# Fitting a minibinder to the loops of a DUF6795 protein

How can a small bundle of helices grip a surface that is part oily, part charged and largely made of loops? Nonpolar side chains need burying, charges need partners, and exposed backbone gives up its water most readily when offered a hydrogen bond. This is the problem posed by our site on a DUF6795 domain-containing protein from *Methylocaldum marinum*.

Target sequence: MSLFAKKVMFSEVTGFVTLNGEPVKGAEIDQVYQWSWDEKKEEARTTTDDQGVFTFPLREKSGVISSIMPHEPVIFQQITIKYQGKNYVAWQHSKHNYDRYGELKGKKLVLRCELSDQPRNDGYVFGICTY

Starting binder, 73 residues: SEKDNEDVKSELVVYFRKLLKANPGLSLDEAIRMFMRRVERVLEENGAEDYDAQKALVEYILRRVKKVLEAEQ

A model of the two together, with the target as the first chain:
């Protein structure tokens, strides 16, 4: 048993951004996550490439409370897209596990984000992207 | 790693801050002793590899946690 096993805060993300079906180059993509056992929000930023693609790597933290105390995992997750002065919520989710790909029950996070779409809330994830 | 140690320190600062707020009569020293007893029990009951090393690392991090919380007084 190791008290210091790493816990997944945000699984790897691949996203594809379009506006009216055309790939969007140079959109700013902000990733935010906050573990319920941390006072600080973590932030990262990237941009879309020529094919409208962005990626974020696996985000992990070490902790001991989850190893020795009964508790419910809670990690706030958000991804936003900024393009031409407008902000779009791509992903807003509360992750209740420390598992890699646990956001979508084992499915990789591959987001398709059409900027002309309205955001939706399916009771699980809020945002404009399909997954 | 040093990043891992900082992650754990940050987690424990939040934990103890919440614990002390919820239990006004509990001192920080008492809270730390209670926490270490639980750490030892969990390591013993689960047959921890490198028991002494893990315990020592937690103790080291807790000394740093204590300094942070005492500075907030």
């Amino acid at each position: 048993m190791s008290l210091f096993a790493k816990k997944v805060m945000f699984s790897e993300v691949t996203g594809f951004v379009t506006l009216n079906g055309e790939p969007v180059k140079g959109a700013e993509i902000d990733q935010v996550y906050q573990w319920s056992w941390d006072e600080k929000k973590e932030e990262a930023r990237t941009t879309t490439d020529d094919q409208g693609v962005f990626t974020f790597p696996l985000r992990e933290k070490s902790g001991v409370i989850s190893s020795i105390m009964p508790h419910e995992p809670v990690i706030f997750q958000q991804i936003t897209i900024k393009y031409q002065g407008k902000n779009y919520v791509a992903w807003q989710h509360s992750k209740h596990n420390y598992d890699r790909y646990g956001e979508l029950k084992g499915k990789k996070l591959v987001l398709r984000c059409e900027l002309s779409d309205q955001p939706r809330n399916d009771g699980y994830v809020f945002g404009i992207c399909t997954y | 790693s040093e990043k891992d140690n900082e992650d754990v320190k940050s987690e424990l600062v939040v934990y103890f801050r919440k614990l002390l707020k919820a239990n006004p009569g509990l001192s920080l020293d008492e809270a730390i002793r209670m926490f270490m007893r639980r750490v030892e029990r969990v390591l013993e009951e689960n047959g921890a590899e490198d028991y002494d090393a893990q315990k020592a690392l937690v103790e080291y991090i807790l000394r740093r946690v204590k300094k942070v919380l005492e500075a907030e007084q």

Every structure here is a model, and every effect on binding comes from computation rather than experiment.

At the outset, binder helices 1 and 2 lie against the target's Val64–Met69 stretch, while all three helices share contacts with its N-terminal Met1, Leu3 and Phe4. Each trial mutates the best design so far, called the parent.

## Trial 1: V8F/V39W

Computed for V8F/V39W: much weaker binding. The parent's Val8, on helix 1, nestles against target Phe4 and Val64, while Val39, on helix 2, grazes Leu3 and Ile68. Large aromatic rings may overcrowd these spaces, but the variant has no reliable pose in which to check.

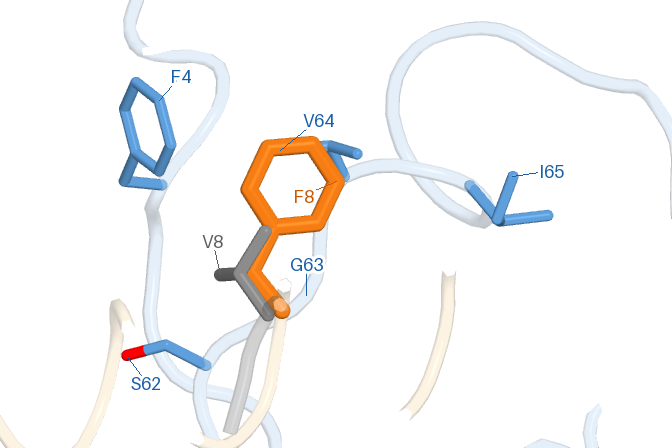
V8F near target Phe4, Val64 and Ile65, overlaid on the parent's pose, with the old side chain gray, the new one orange and target residues blue. Here and below, any dashes link polar atoms that lie close in one sampled model; the text follows the consensus of the predictions, so the two can differ.

## Trial 2: N46E/L57K

The predicted affinity of N46E/L57K comes out about even with the parent's. Glu46 on helix 2 keeps asparagine's contact with target Met1, and Lys57 on helix 3 keeps leucine's with Phe4. A long side chain can plausibly offer its carbons while leaving its charge in water. The parent stays.

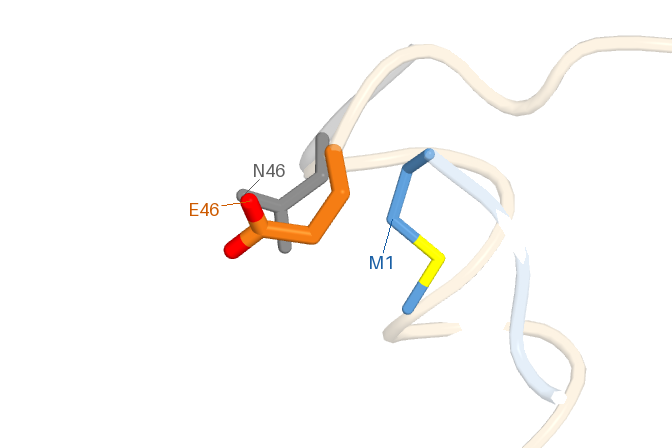
N46E beside target Met1.

## Trial 3: V14H/A48I

With V14H/A48I, the binder is expected to hold the target more loosely. Val14 on helix 1 has no consistent target contact, and Ala48, in a loop, only brushes Met1. The variant's placement is uncertain, and these sparse contacts do not explain the loss.

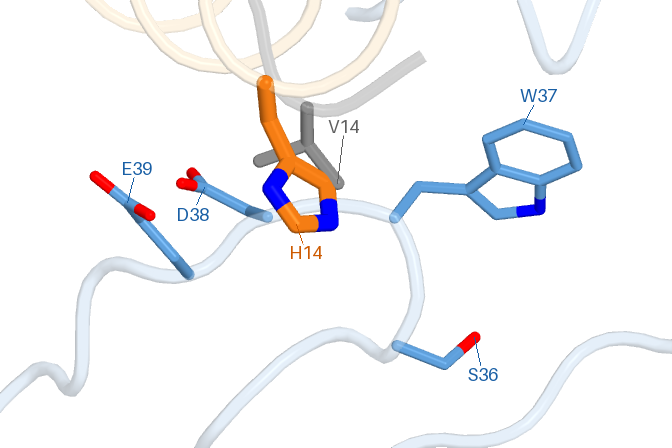
V14H near target Ser36 through Glu39.

## Trial 4: E11I/L12W

The modelled effect of E11I/L12W on binding is detrimental. Glu11, on helix 1, hydrogen-bonds to the backbone of target Val64 and Ile65, which an isoleucine side chain cannot do. Tryptophan also adds bulk where Leu12 meets Ile65. Either could hurt, and no dependable pose emerges.

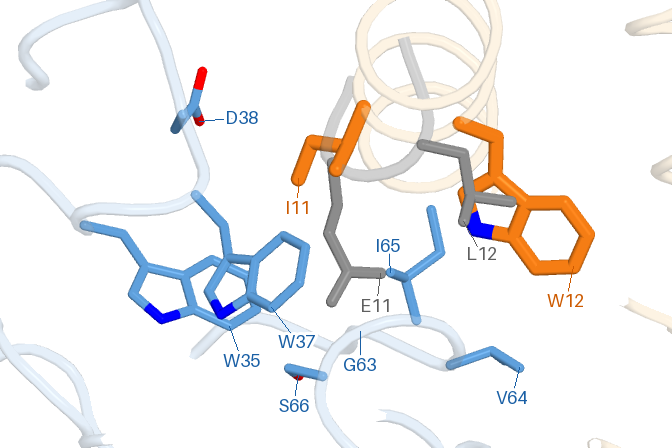
E11I/L12W near target Trp37 and Gly63 through Ser66.

## Trial 5: D7N/Q54N

If we introduce D7N/Q54N, the prediction is looser binding. Asp7 on helix 1 has no regular partner, but Gln54 on helix 3 hydrogen-bonds to the backbone of target Met1 and Leu3 and touches Phe4. Asparagine keeps the amide on a shorter arm that may not reach, though the new geometry is unresolved.

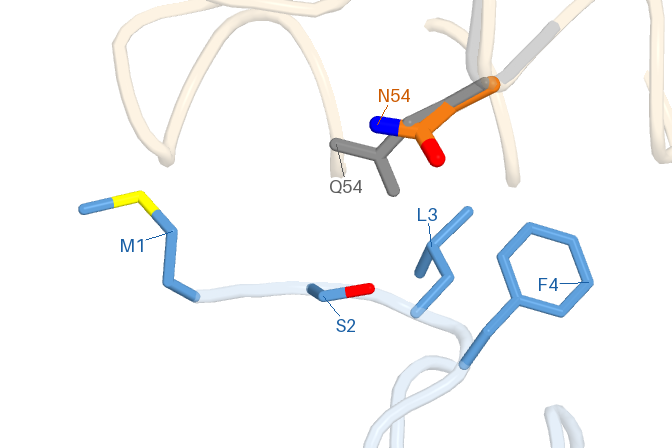
Q54N beside target Met1 through Phe4.

## Trial 6: Y15V/V58W

Introducing Y15V/V58W is predicted to lower binding sharply. Tyr15 on helix 1 covers target Ile65 and Met69, and Val58 on helix 3 rests against Phe4. Valine may leave a gap at the first site and tryptophan may crowd the second, but the variant cannot be placed with confidence.

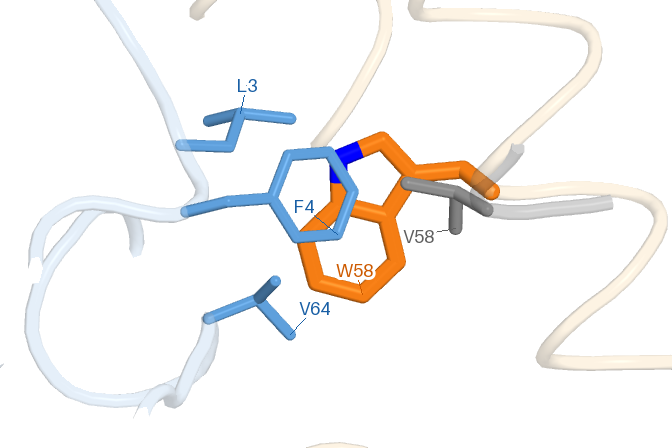
V58W near target Leu3, Phe4 and Val64, overlaid on the parent's pose.

## Trial 7: Q54H/V58A

For Q54H/V58A, the computation gives weaker binding, with no trustworthy pose. Histidine's rigid ring may not reproduce Gln54's bonds to the target backbone, and alanine offers target Phe4 less surface than Val58 does.

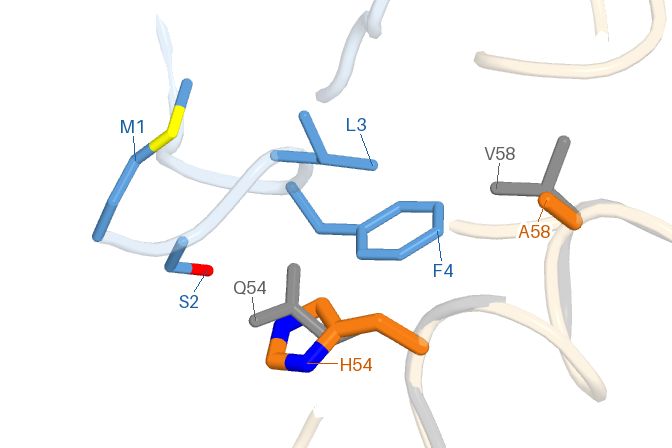
Q54H/V58A near target Met1 through Phe4, overlaid on the parent's pose.

## Trial 8: E11D/Y15E/R17Y

In predicted affinity, E11D/Y15E/R17Y falls far behind the parent. Aspartate shortens the arm that reaches the backbone of target Val64 and Ile65, and glutamate puts a charge where Tyr15 covers nonpolar side chains. Arg17, also on helix 1, has no stable contact to lose. The first two mutations are the likelier causes, although the pose is too uncertain to tell.

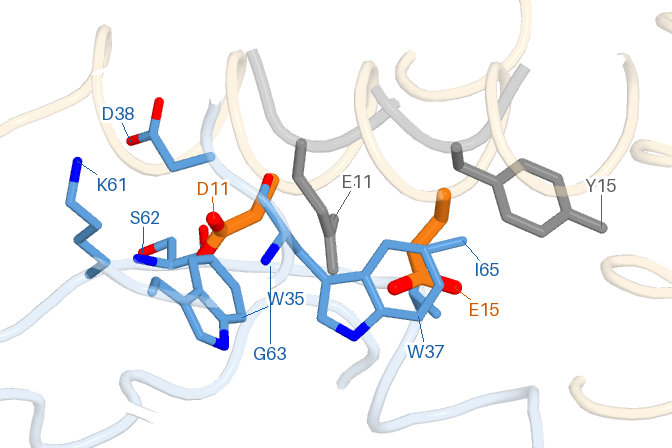
E11D/Y15E near target Trp37, Gly63 and Ile65, overlaid on the parent's pose.

## Trial 9: S10R/V14F

Once it carries S10R/V14F, the binder is modelled to bind more tightly. Neither helix 1 position previously held a steady contact. Arg10 now forms salt bridges with target Asp38 and Glu42, despite the like charges of Lys40 and Lys61 nearby, and Phe14 lies against Trp37 and Glu39. The binder's Glu11 also gains hydrogen bonds to Ser66.

The pair seems to recruit a new patch, with a cation for its acids and a ring for its tryptophan, though we cannot divide the credit. This variant becomes the parent.

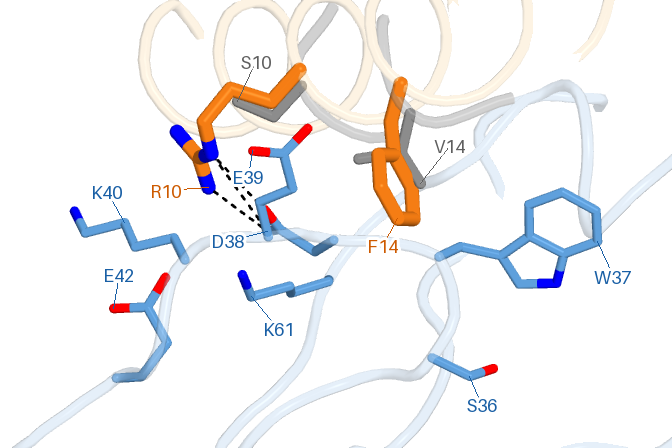
S10R/V14F facing target Trp37, Asp38, Glu39, Lys40 and Glu42.

## Trial 10: D4E/L57R

The computed effect of D4E/L57R on binding is roughly neutral. On helix 1, Glu4 preserves aspartate's salt bridge with target Lys6 and also touches Ser62. Arg57 keeps the Phe4 contact, as lysine did, and binder Ile61 joins it there. With the main interactions conserved, the parent is unchanged.

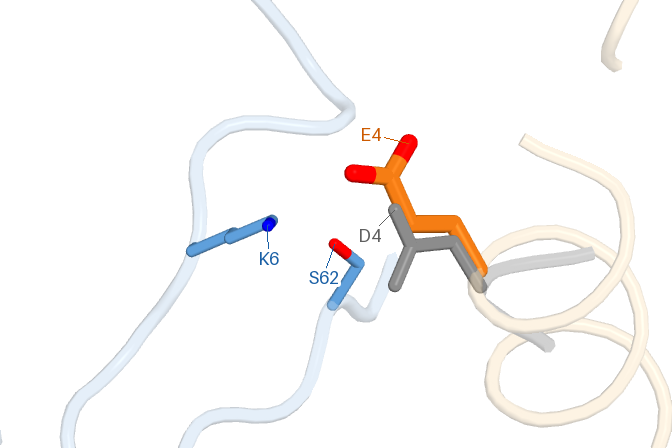
D4E beside target Lys6 and Ser62.

## Trial 11: V42A/E49I

With V42A/E49I in place, we should expect looser binding. Val42 on helix 2 spans target Met1 and Ile68, whereas alanine reaches only Ile68. In the binder's loop, Ile49 loses glutamate's faint touch on Met1, and binder Arg38 also slips off Ile68. The thinner packing apparently outweighs new polar contacts from binder Asp4 and Asp7 to target Lys61 and Ser62.

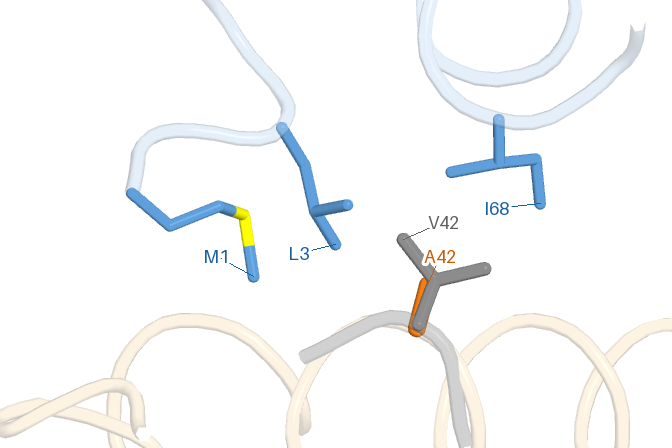
V42A among target Met1, Leu3 and Ile68.

## Trial 12: D4N/D7R

Introducing D4N/D7R lowers predicted binding greatly. Asn4 hydrogen-bonds to target Ser62 but gives up the salt bridge with Lys6. Arg7 only skims Lys61, which Asp7 rested against, and binder Arg10 loses its bridge to Asp38. Making this end of helix 1 more positive probably sits badly with the target's lysines.

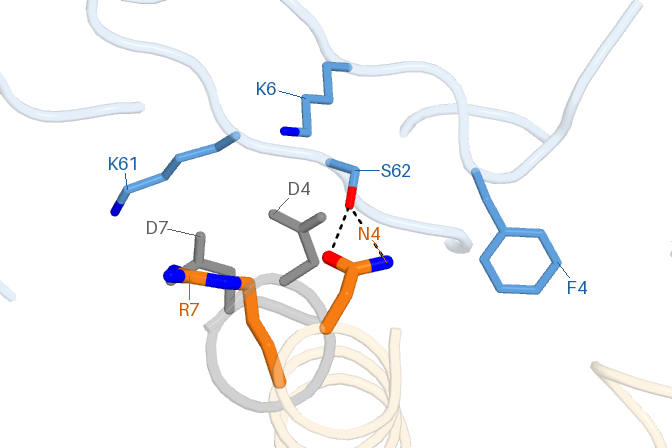
D4N/D7R near target Lys6, Lys61 and Ser62.

## Trial 13: E49W/Q54M

Computed for E49W/Q54M: far weaker binding, without a credible pose. Tryptophan adds bulk where Glu49 hardly meets target Met1. Methionine is about as long as Gln54 but lacks the amide that bonds to the target backbone. Every replacement of Gln54 has accompanied a loss, though always alongside another mutation.

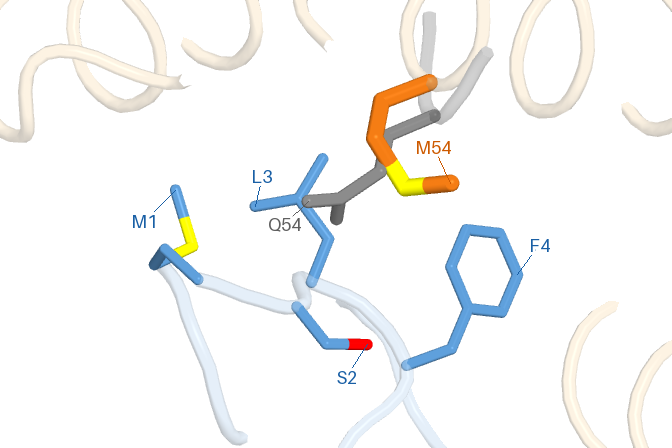
Q54M beside target Met1 through Phe4.

## Trial 14: K3S/R10K/N46E

Set against the parent, K3S/R10K/N46E comes out behind in modelled affinity. Ser3 on helix 1 drops a marginal contact with target Glu60, and Glu46 still touches Met1. Lys10 keeps arginine's charge but neither of its salt bridges, suggesting that the reach and broad guanidinium group matter. New backbone hydrogen bonds from binder Gly47 and Glu49 to Met1 do not make up the difference.

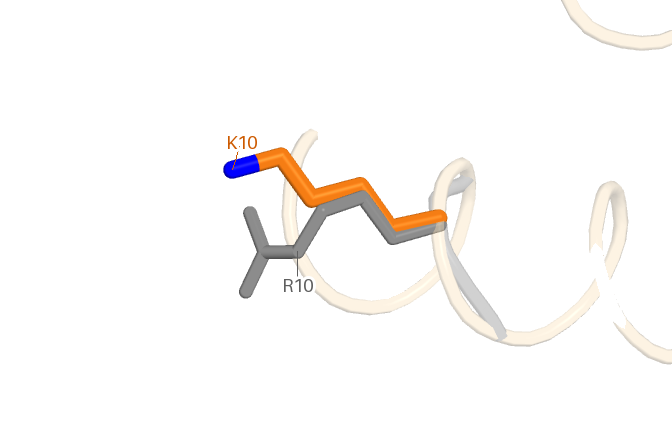
R10K with the parent overlaid on the new pose, and no target residue close enough to draw.

## Trial 15: F35V/R38K

With F35V/R38K, the binder is predicted to bind far more tightly. Both helix 2 residues shrink and touch less. Phe35 met target Val64, Ile65 and Ile68, while Val35 meets only Ile65. Lys38 keeps arginine's contact with Ile68 but lets go of Met69.

The gains appear elsewhere: binder Val39 settles against Ile68, Val8 reaches Gly63, and Tyr15 trades Met69 for Trp37. Less bulk may let the helices seat better around the target. This is the new parent.

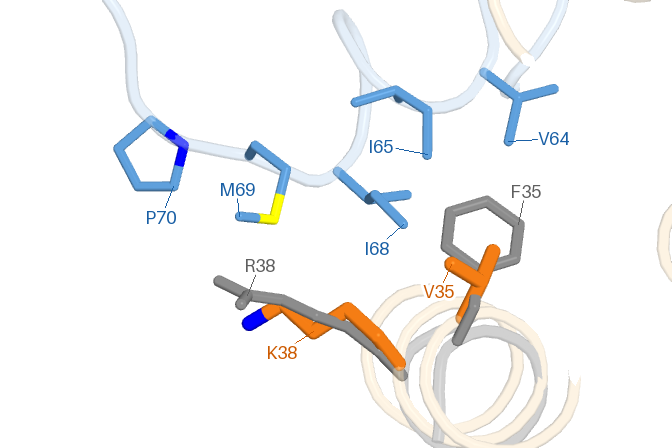
F35V/R38K beside target Val64, Ile65, Ile68 and Met69.

## Trial 16: D4E/V35F/L57R

The predicted effect of D4E/V35F/L57R on binding is strongly detrimental. Glu4 keeps the bridge to target Lys6 but loses Asp4's hydrogen bond to Ser62, and Arg57 stays on Phe4. Phe35 regains its old contacts, while binder Val39 loses Ile68. Since D4E/L57R was about neutral on an earlier parent, the restored ring is the main suspect, perhaps propping helix 2 away from the target.

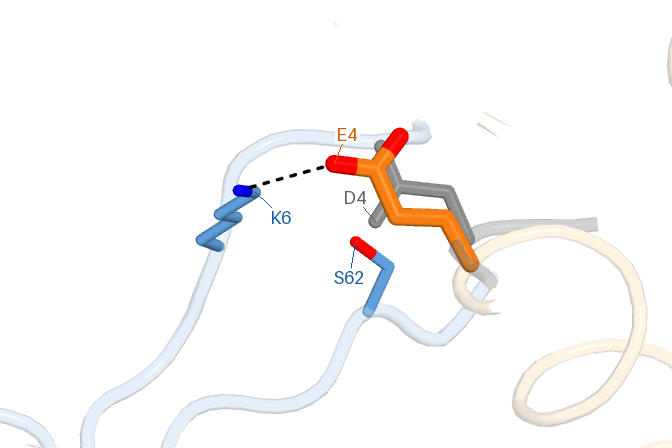
D4E next to target Lys6 and Ser62.

## Trial 17: L12I/L57R/I61M

If we introduce L12I/L57R/I61M, the model gives tighter binding. Ile12 keeps leucine's contact with target Ile65, Arg57 remains against Phe4, and Met61 on helix 3 gives up isoleucine's slight touch on Phe4. Binder Val58 gains Val64, while Asp4 and Val8 lose packing against Ser62 and Gly63, respectively. Subtle repacking is plausible, but these contacts do not clearly explain the gain. All three mutations are kept.

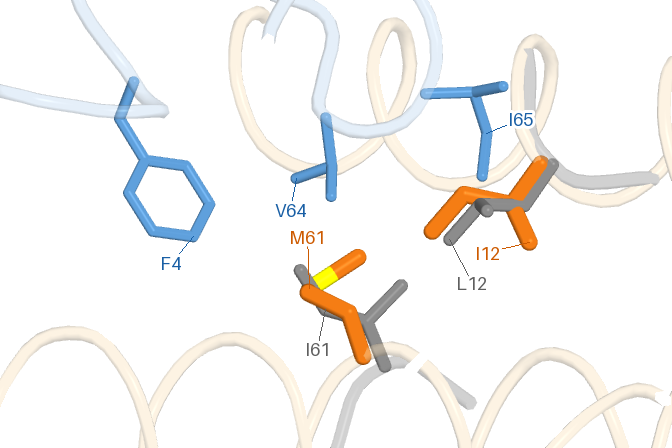
L12I/I61M near target Phe4, Val64 and Ile65.

## What this target wants

The best design is that of trial 17, carrying S10R/L12I/V14F/F35V/R38K/L57R/I61M. Its interface is confidently modelled, and its predicted binding is far stronger than the starting binder's.

Final sequence: SEKDNEDVKREIVFYFRKLLKANPGLSLDEAIRMVMRKVERVLEENGAEDYDAQKARVEYMLRRVKKVLEAEQ

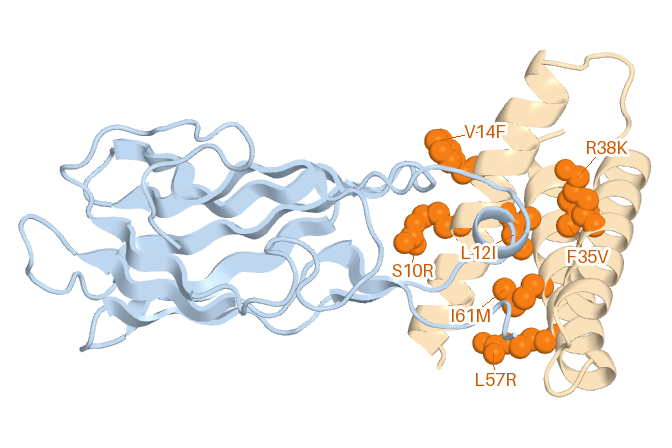
The final complex, with the target pale blue, the binder pale orange and side chains that differ from the start as orange spheres.

The predictions favor medium-sized aliphatic side chains at binder positions 8, 12, 35, 39, 42, 43 and 58, fitted around target Met1, Leu3, Phe4, Val64, Ile65 and Ile68. Binder Tyr15 helps cover Ile65 and Lys38 lies along Ile68, while positions 46 and 57 appear to tolerate long, charged residues.

They also favor keeping binder Glu11 and Gln54, whose polar ends reach exposed target backbone. Along helix 1, the preferred pattern is an acid at position 4 for target Lys6, arginine at 10 for Asp38 and Glu42, and phenylalanine at 14 for Trp37. Binder Arg17 adds a salt bridge to Glu39 in the final model.

Because the mutations came in groups, the cautions are inferences: avoid large rings at positions 8, 12, 35, 39 and 58, alanine at 42 or 58, shorter or nonpolar replacements at 11 and 54, lysine at 10, and added positive charge at 4 and 7. In these models, a side chain that touches more of the target can still leave the whole binder fitting less well.